Designing a minibinder for a phasin domain-containing protein

The target is a phasin domain-containing protein from a Candidatus Pacearchaeota archaeon. Its sequence, possibly a single domain, is: MADEGTLATTAQVLLAIGQNASAAQILEANTNIWILMAESEMERAFGDNIGIVANYGSITAANKQWLATIAANRAAFHAINQNQNSWQLATSQSKLNVCNSIWTGFLSDLKNNKADIVADLGL

The starting design is a 73-residue minibinder: SEKEKEAEKLALKGFKLITRFFRIAGKDAKRLTEEKAKAANRLIQLSFAVLDNPEAYIEEIKKVIEEVEKAVS

This is the structural model for those sequences.
């Protein structure tokens, strides 16, 4: 199955999920679901008419790396939250805490600086 | 454990630096040199990996955090 993500590759999502993931969590059918969820959530956070996925080709390389980091972390959040059985509890909780902290930081940045961020992206 | 808590703190610090690095580089592409990009990319890898294996990666992530801190100064 092909990688369906735009903002982050399957390899980036797998890196974020980590080494102890179950075989099911690393199937591309599942990583595609999680990255598409993350992208939809990011699009909603940016708001209507921005189109970060549709306009991906216009975004600079540095900003693509920033967006990839956010998207991979959020996709990993969904994957780990769906099934934590492969990890020790403290490990999966730490991973979810980090993923969530990155997500809430991203939302806060957008809330406080949306116009600047959109301009920086070239959108 | 104490190492797991330290790893979580270091991963969070790593991702905050990664965010700062790429936002600065997005405003001024000249700051995104090949050497600085390699350090930032390694920090991404370490910020994920240190959570899975704190004992293996805590010392390296500390070193790379310092390197990226210099890059964003």
């Amino acid at each position: 199955m092909a990688d369906e993500g735009t903002l982050a590759t399957t390899a980036q999502v797998l890196l974020a999920i980590g080494q102890n993931a179950s075989a099911a969590q690393i199937l591309e059918a599942n990583t595609n679901i999680w990255i598409l969820m993350a992208e939809s959530e990011m699009e909603r956070a940016f708001g209507d008419n921005i189109g970060i996925v549709a306009n991906y080709g216009s975004i600079t390389a540095a900003n693509k790396q920033w967006l990839a980091t956010i998207a991979a972390n959020r996709a990993a959040f969904h994957a780990i939250n769906q099934n934590q059985n492969s990890w020790q509890l403290a490990t999966s909780q730490s991973k979810l805490n980090v993923c969530n902290s990155i997500w809430t930081g991203f939302l806060s940045d957008l809330k406080n600086n949306k116009a600047d961020i959109v301009a920086d992206l070239g959108l | 454990s104490e190492k797991e808590k330290e790893a979580e703190k270091l991963a969070l610090k790593g991702f905050k630096l990664i965010t700062r690095f790429f936002r600065i580089a997005g405003k001024d592409a000249k700051r995104l040199t090949e050497e600085k990009a390699k350090a930032a990319n390694r920090l991404i890898q370490l910020s994920f990996a240190v959570l899975d294996n704190p004992e293996a990666y805590i010392e390296e992530i500390k070193k790379v955090i310092e390197e990226v801190e210099k890059a964003v100064s």

The target's site is mostly helical. It offers nonpolar side chains such as W66, V98 and I102, polar S94 and N97, charged K95 and D120, and a loop at G18 and Q19. All structures and outcomes here come from computed models of the complex, not from measurements. Each step mutates the best design so far, called the working design, and is compared with it.

Problem 1. What follows from E4->R and E8->D, early in the binder's first helix?

Solution. The predicted effect is neutral, and the starting design stays. R4 gains a hydrogen bond to target T91, while the shorter D8 keeps its bond to target S94 but loses N97. Gain and loss may cancel.

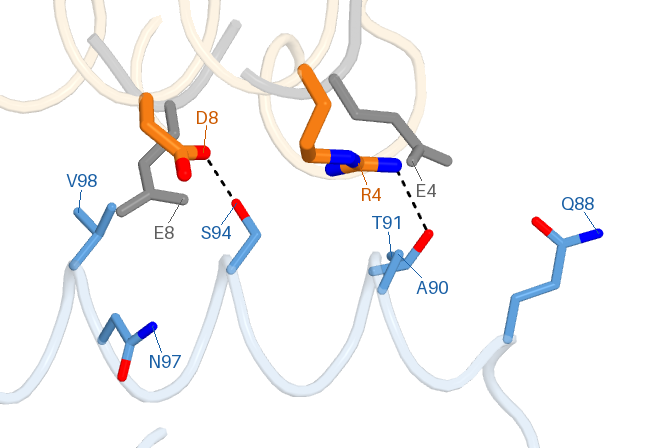
E4->R and E8->D near target T91, S94 and N97, with old side chains gray, new ones orange and target residues blue. Throughout, dashed lines are the polar contacts of just the one model drawn; the text goes by what most predictions agree on, which may be fewer bonds.

Problem 2. How does the binder fare with L32->M in its loop and L51->Y in its second helix?

Solution. The predicted effect is strongly negative. M32 has no stable contact, and Y51 lies against target K95 and V98 as leucine did. The ring may be too bulky, though the contacts reveal no clear cause.

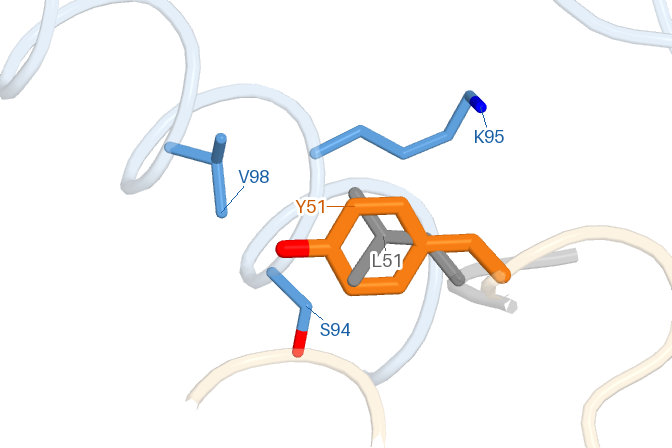
L51->Y beside target S94, K95 and V98.

Problem 3. What about L12->V in the first helix and D52->E in the second?

Solution. This pair has a negative predicted effect. V12 keeps target V98 and adds S101. E52 retains the salt bridge to target K95 but trades a hydrogen bond with the Q19 backbone for bonds to N20 and W87. The shorter aspartate may fit that loop better.

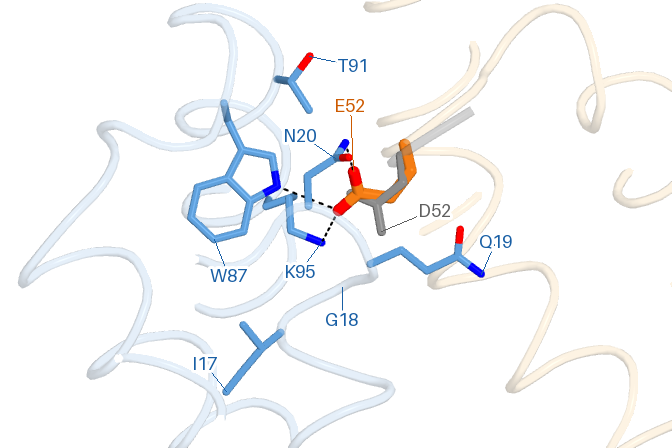
D52->E among target Q19, N20, W87 and K95.

Problem 4. What happens when E8->D comes with L12->H?

Solution. The predicted effect is negative, and large. D8 again loses the bond to target N97. H12 still meets target V98, but a polar ring probably suits that valine less than leucine does.

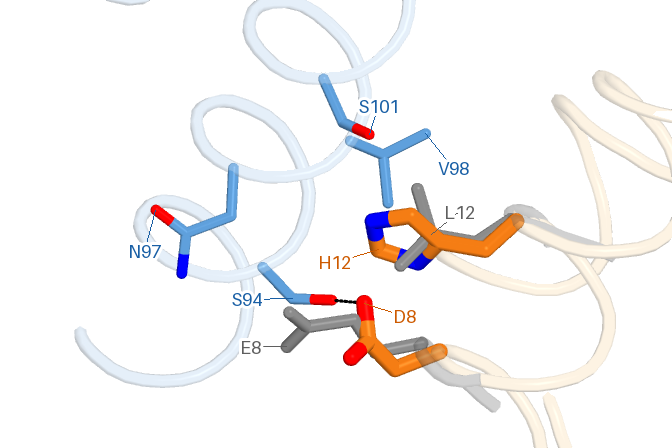
E8->D and L12->H facing target S94, N97 and V98.

Problem 5. What do F15->H in the first helix and L32->F in the loop do?

Solution. Their predicted effect is positive, and both enter the working design. F15 touched target T69, V98 and I102, whereas the smaller H15 keeps only I102. F32 finds no lasting partner, and binder L51 adds target S94. These contacts do not readily explain the gain, and neither mutation can take sole credit.

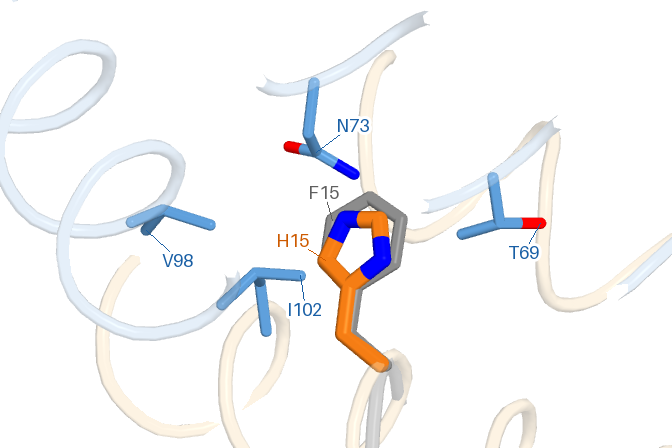
F15->H near target T69, V98 and I102.

Problem 6. How do E4->Q and E8->R compare with the new working design?

Solution. The predicted effect is negligible, so neither is kept. Q4 gains a hydrogen bond to target S94, while R8 rests against S94 and N97 without glutamate's bonds. One position may compensate for the other.

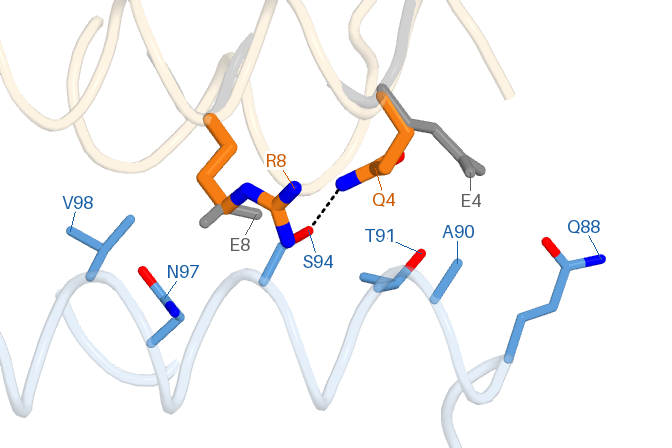
E4->Q and E8->R beside target A90, S94 and N97.

Problem 7. What results from E8->S and F22->T, both in the first helix?

Solution. A strongly negative predicted effect follows. S8 loses the bond to target N97. F22 covered target A62, Q65 and W66, and threonine gives up A62, probably also offering the tryptophan less nonpolar surface.

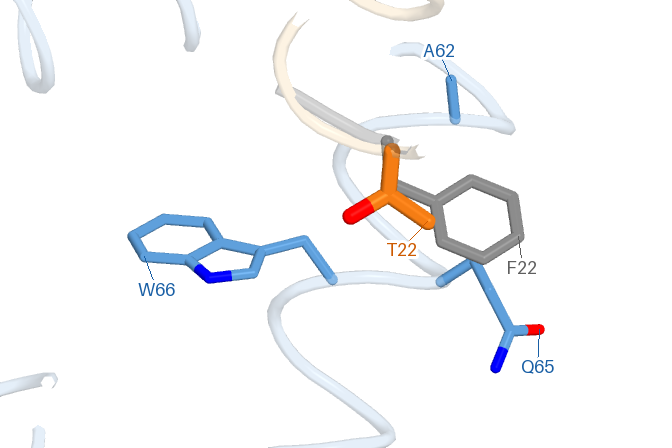
F22->T against target A62, Q65 and W66.

Problem 8. What about R23->K in the first helix together with D52->R?

Solution. The predicted effect is strongly negative. The variant cannot be placed reliably on the target, so its contacts are unknown. Previously R23 formed a salt bridge with target D120, and D52 with target K95. Arginine at 52 would plausibly repel that lysine.

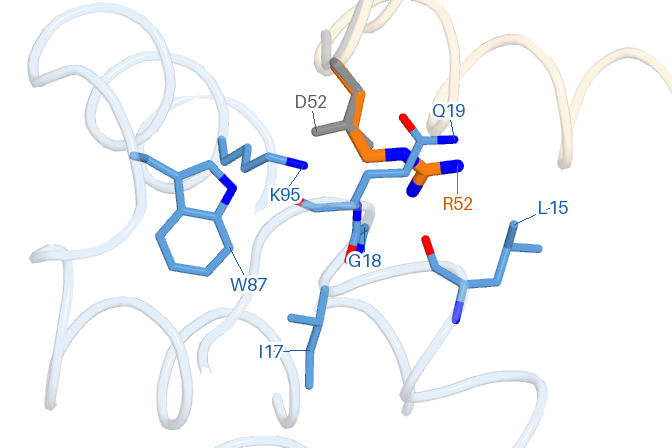
D52->R, overlaid on the earlier design's pose, near target G18, Q19 and K95.

Problem 9. How does R23->K fare with E8->M instead?

Solution. Again the predicted effect is strongly negative. M8 touches target S94 and N97 without hydrogen bonding. K23 keeps target W66, loses I117 and moves its salt bridge from D120 to D109, suggesting that charge alone does not replace arginine's reach and shape.

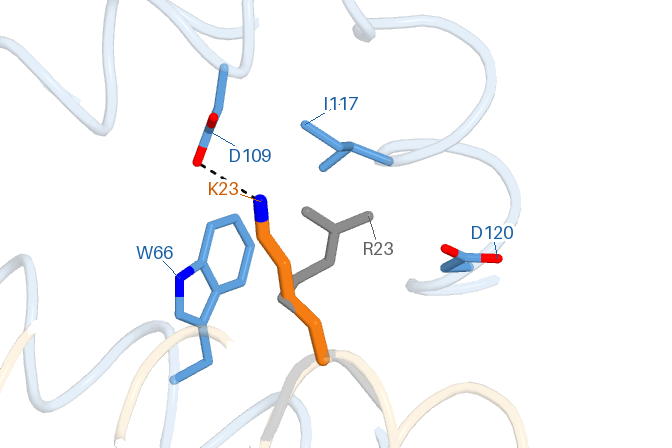
R23->K among target W66, D109, I117 and D120.

Problem 10. What comes of R23->E plus Q45->T in the second helix?

Solution. The pair has a large negative predicted effect. Position 45 only grazes target L15 either way. E23 loses arginine's contacts with target W66, I117 and D120, as one might expect of an acid placed near an aspartate.

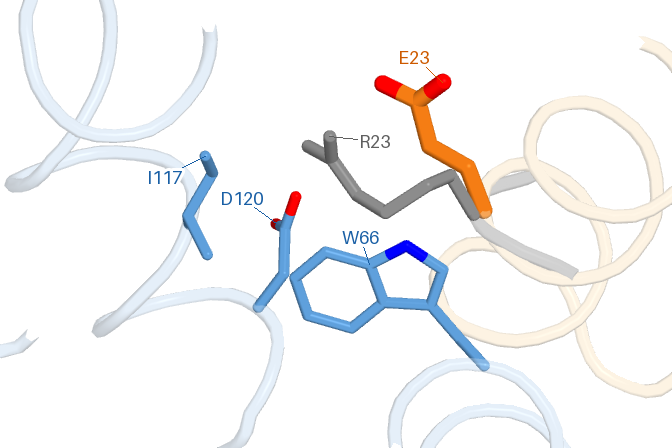
R23->E near target W66, I117 and D120.

Problem 11. What do F22->V and G26->E do late in the first helix?

Solution. Their predicted effect is strongly negative. E26 gains a hydrogen bond to target T60, but V22 loses target W66, and binder R23 loses both W66 and its salt bridge to D120. Removing the ring or filling the space beside glycine may unsettle this end.

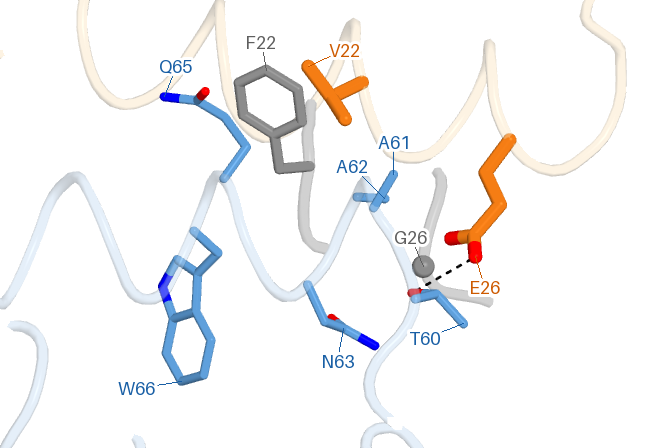
F22->V and G26->E beside target T60, A62, Q65 and W66.

Problem 12. What follows from E4->L with F48->Q in the second helix?

Solution. The predicted effect is positive, and the working design takes both. Where glutamate only brushed the target, L4 settles against its A90 and S94. Position 48 shifts from target L15, A16 and N73 to A16 and G18. Leucine's added packing may help, though this step does not isolate it.

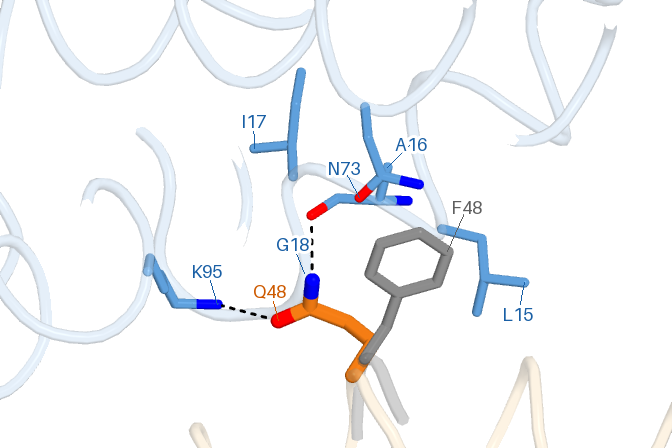
F48->Q near target L15, A16, G18 and N73.

Problem 13. How does the design respond to F22->R and D52->A?

Solution. The predicted effect is strongly negative. R22 makes new hydrogen bonds to target Q65 and T69, but A52 forfeits the bond to the target's Q19 backbone and the salt bridge to K95. Binder L51 also loses target V98. The new bonds apparently cannot repay these losses.

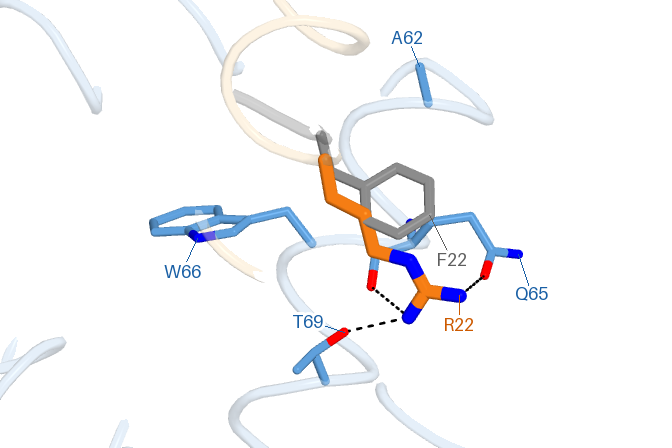
F22->R beside target Q65, W66 and T69.

Problem 14. What happens with E8->W and R23->K?

Solution. Here too the predicted effect is strongly negative. W8 touches target S94 and N97 but loses the hydrogen bonds. K23 keeps target W66 and pairs with D109, a salt bridge that again fails to rescue the design.

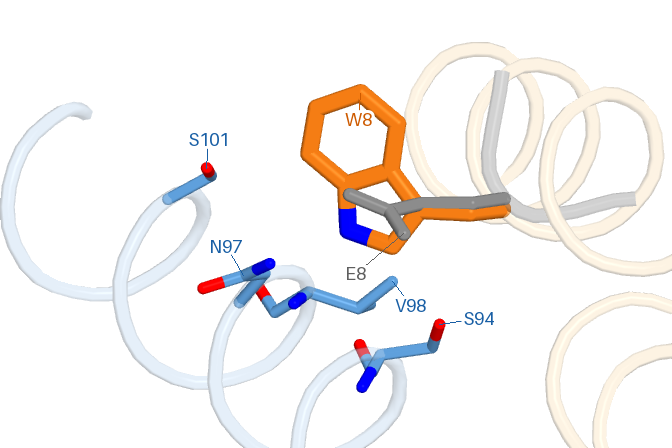
E8->W facing target S94, N97 and V98.

Problem 15. What about H15->L with the reversal Q48->F?

Solution. The predicted effect is neutral, leaving the working design unchanged. Leucine meets target I102 as histidine did, and F48 recovers target L15 and N73. Both binder positions seem to allow some variety, unless opposing effects cancel.

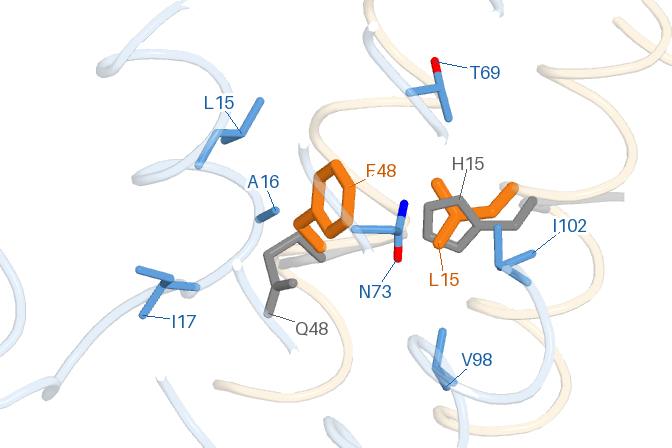
H15->L and Q48->F near target L15, A16, N73 and I102.

Problem 16. What do F22->A and L51->W produce?

Solution. They produce a large negative predicted effect. A22 loses target Q65, and neighbouring binder R23 loses target W66. W51 adds a hydrogen bond to target S94 while keeping K95 and V98. Too little bulk at 22, too much at 51, or both could be responsible.

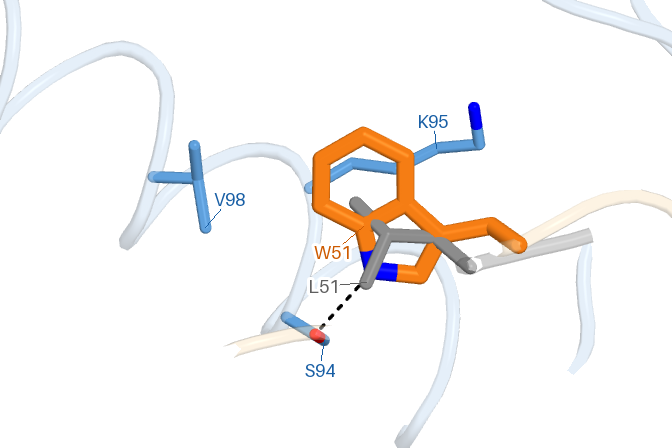
L51->W against target S94, K95 and V98.

Problem 17. How does the reversal H15->F fare with A25->E on the same helix?

Solution. The predicted effect is negative. F15 adds target T69, N73 and V98 to I102, while position 25 still only skims target A62. With step 5, this hints that histidine suits position 15 better than phenylalanine despite touching less, although the new charge could also matter.

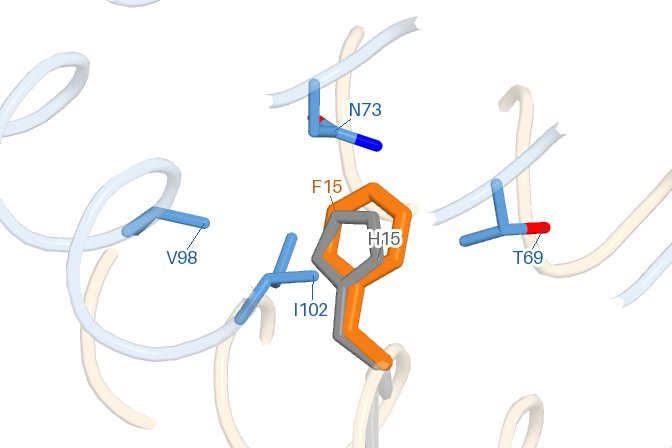
H15->F among target T69, N73, V98 and I102.

Problem 18. What results from T19->W in the first helix and Q48->M?

Solution. Together they have a negative predicted effect. T19 touched only target W66, while tryptophan also reaches I70, I102, G105 and F106. M48 exchanges target G18 for L15. The contacts leave the decline unexplained, though tryptophan might crowd the interface.

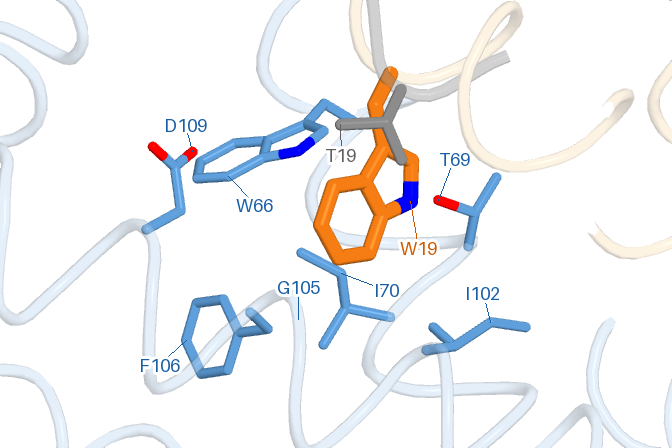
T19->W among target W66, I70, I102 and F106.

Problem 19. What do L12->I and T19->L do?

Solution. The predicted effect is positive, and both join the working design. I12 keeps target V98 and adds S101, while L19 extends from target W66 to T69 and I70. Medium-sized nonpolar side chains plausibly fill this largely hydrophobic surface without crowding, but their separate contributions are unknown.

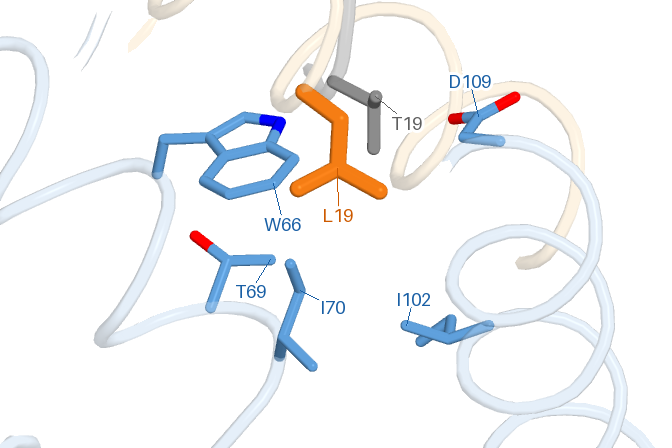
T19->L beside target W66, T69 and I70.

The best design overall carries E4->L, L12->I, F15->H, T19->L, L32->F and F48->Q. Relative to the start, their predicted effect is strongly positive, and the interface is modelled with confidence. Its sequence is: SEKLKEAEKLAIKGHKLILRFFRIAGKDAKRFTEEKAKAANRLIQLSQAVLDNPEAYIEEIKKVIEEVEKAVS

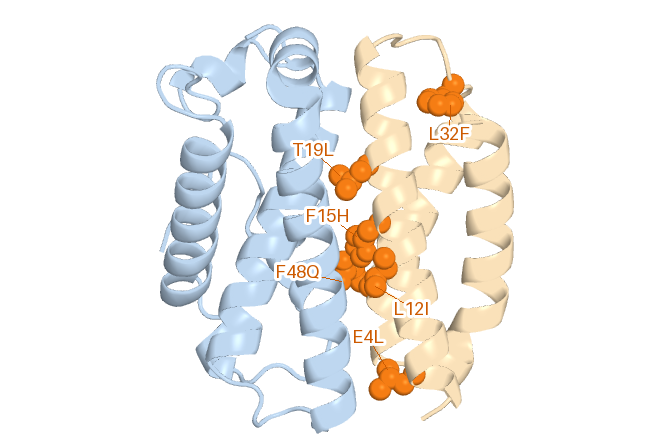
The final complex, with the target pale blue, the binder pale orange and side chains that differ from the start as orange spheres.

Against this target, the predictions favor a first helix with well-sized nonpolar side chains: L4 on target A90 and S94, I12 on target V98 and S101, L19 on target W66, T69 and I70, and aromatic F22 on target Q65 and W66. Histidine, or perhaps leucine, suits binder position 15 beside target I102. On the second helix they favor L51 against target K95 and V98, and appear to tolerate glutamine or phenylalanine at 48.

Around this packing, they favor specific polar partners: binder E8 for target S94 and N97, binder R23 and K27 for target D120, and binder D52 for target K95 and the Q19 backbone. Because mutations came in pairs, warnings about single positions remain inferences. The predictions argue against replacing binder F22, R23 or D52, even with the same charge at the latter two, and against large aromatic rings at 19 or 51, however much extra contact they offer.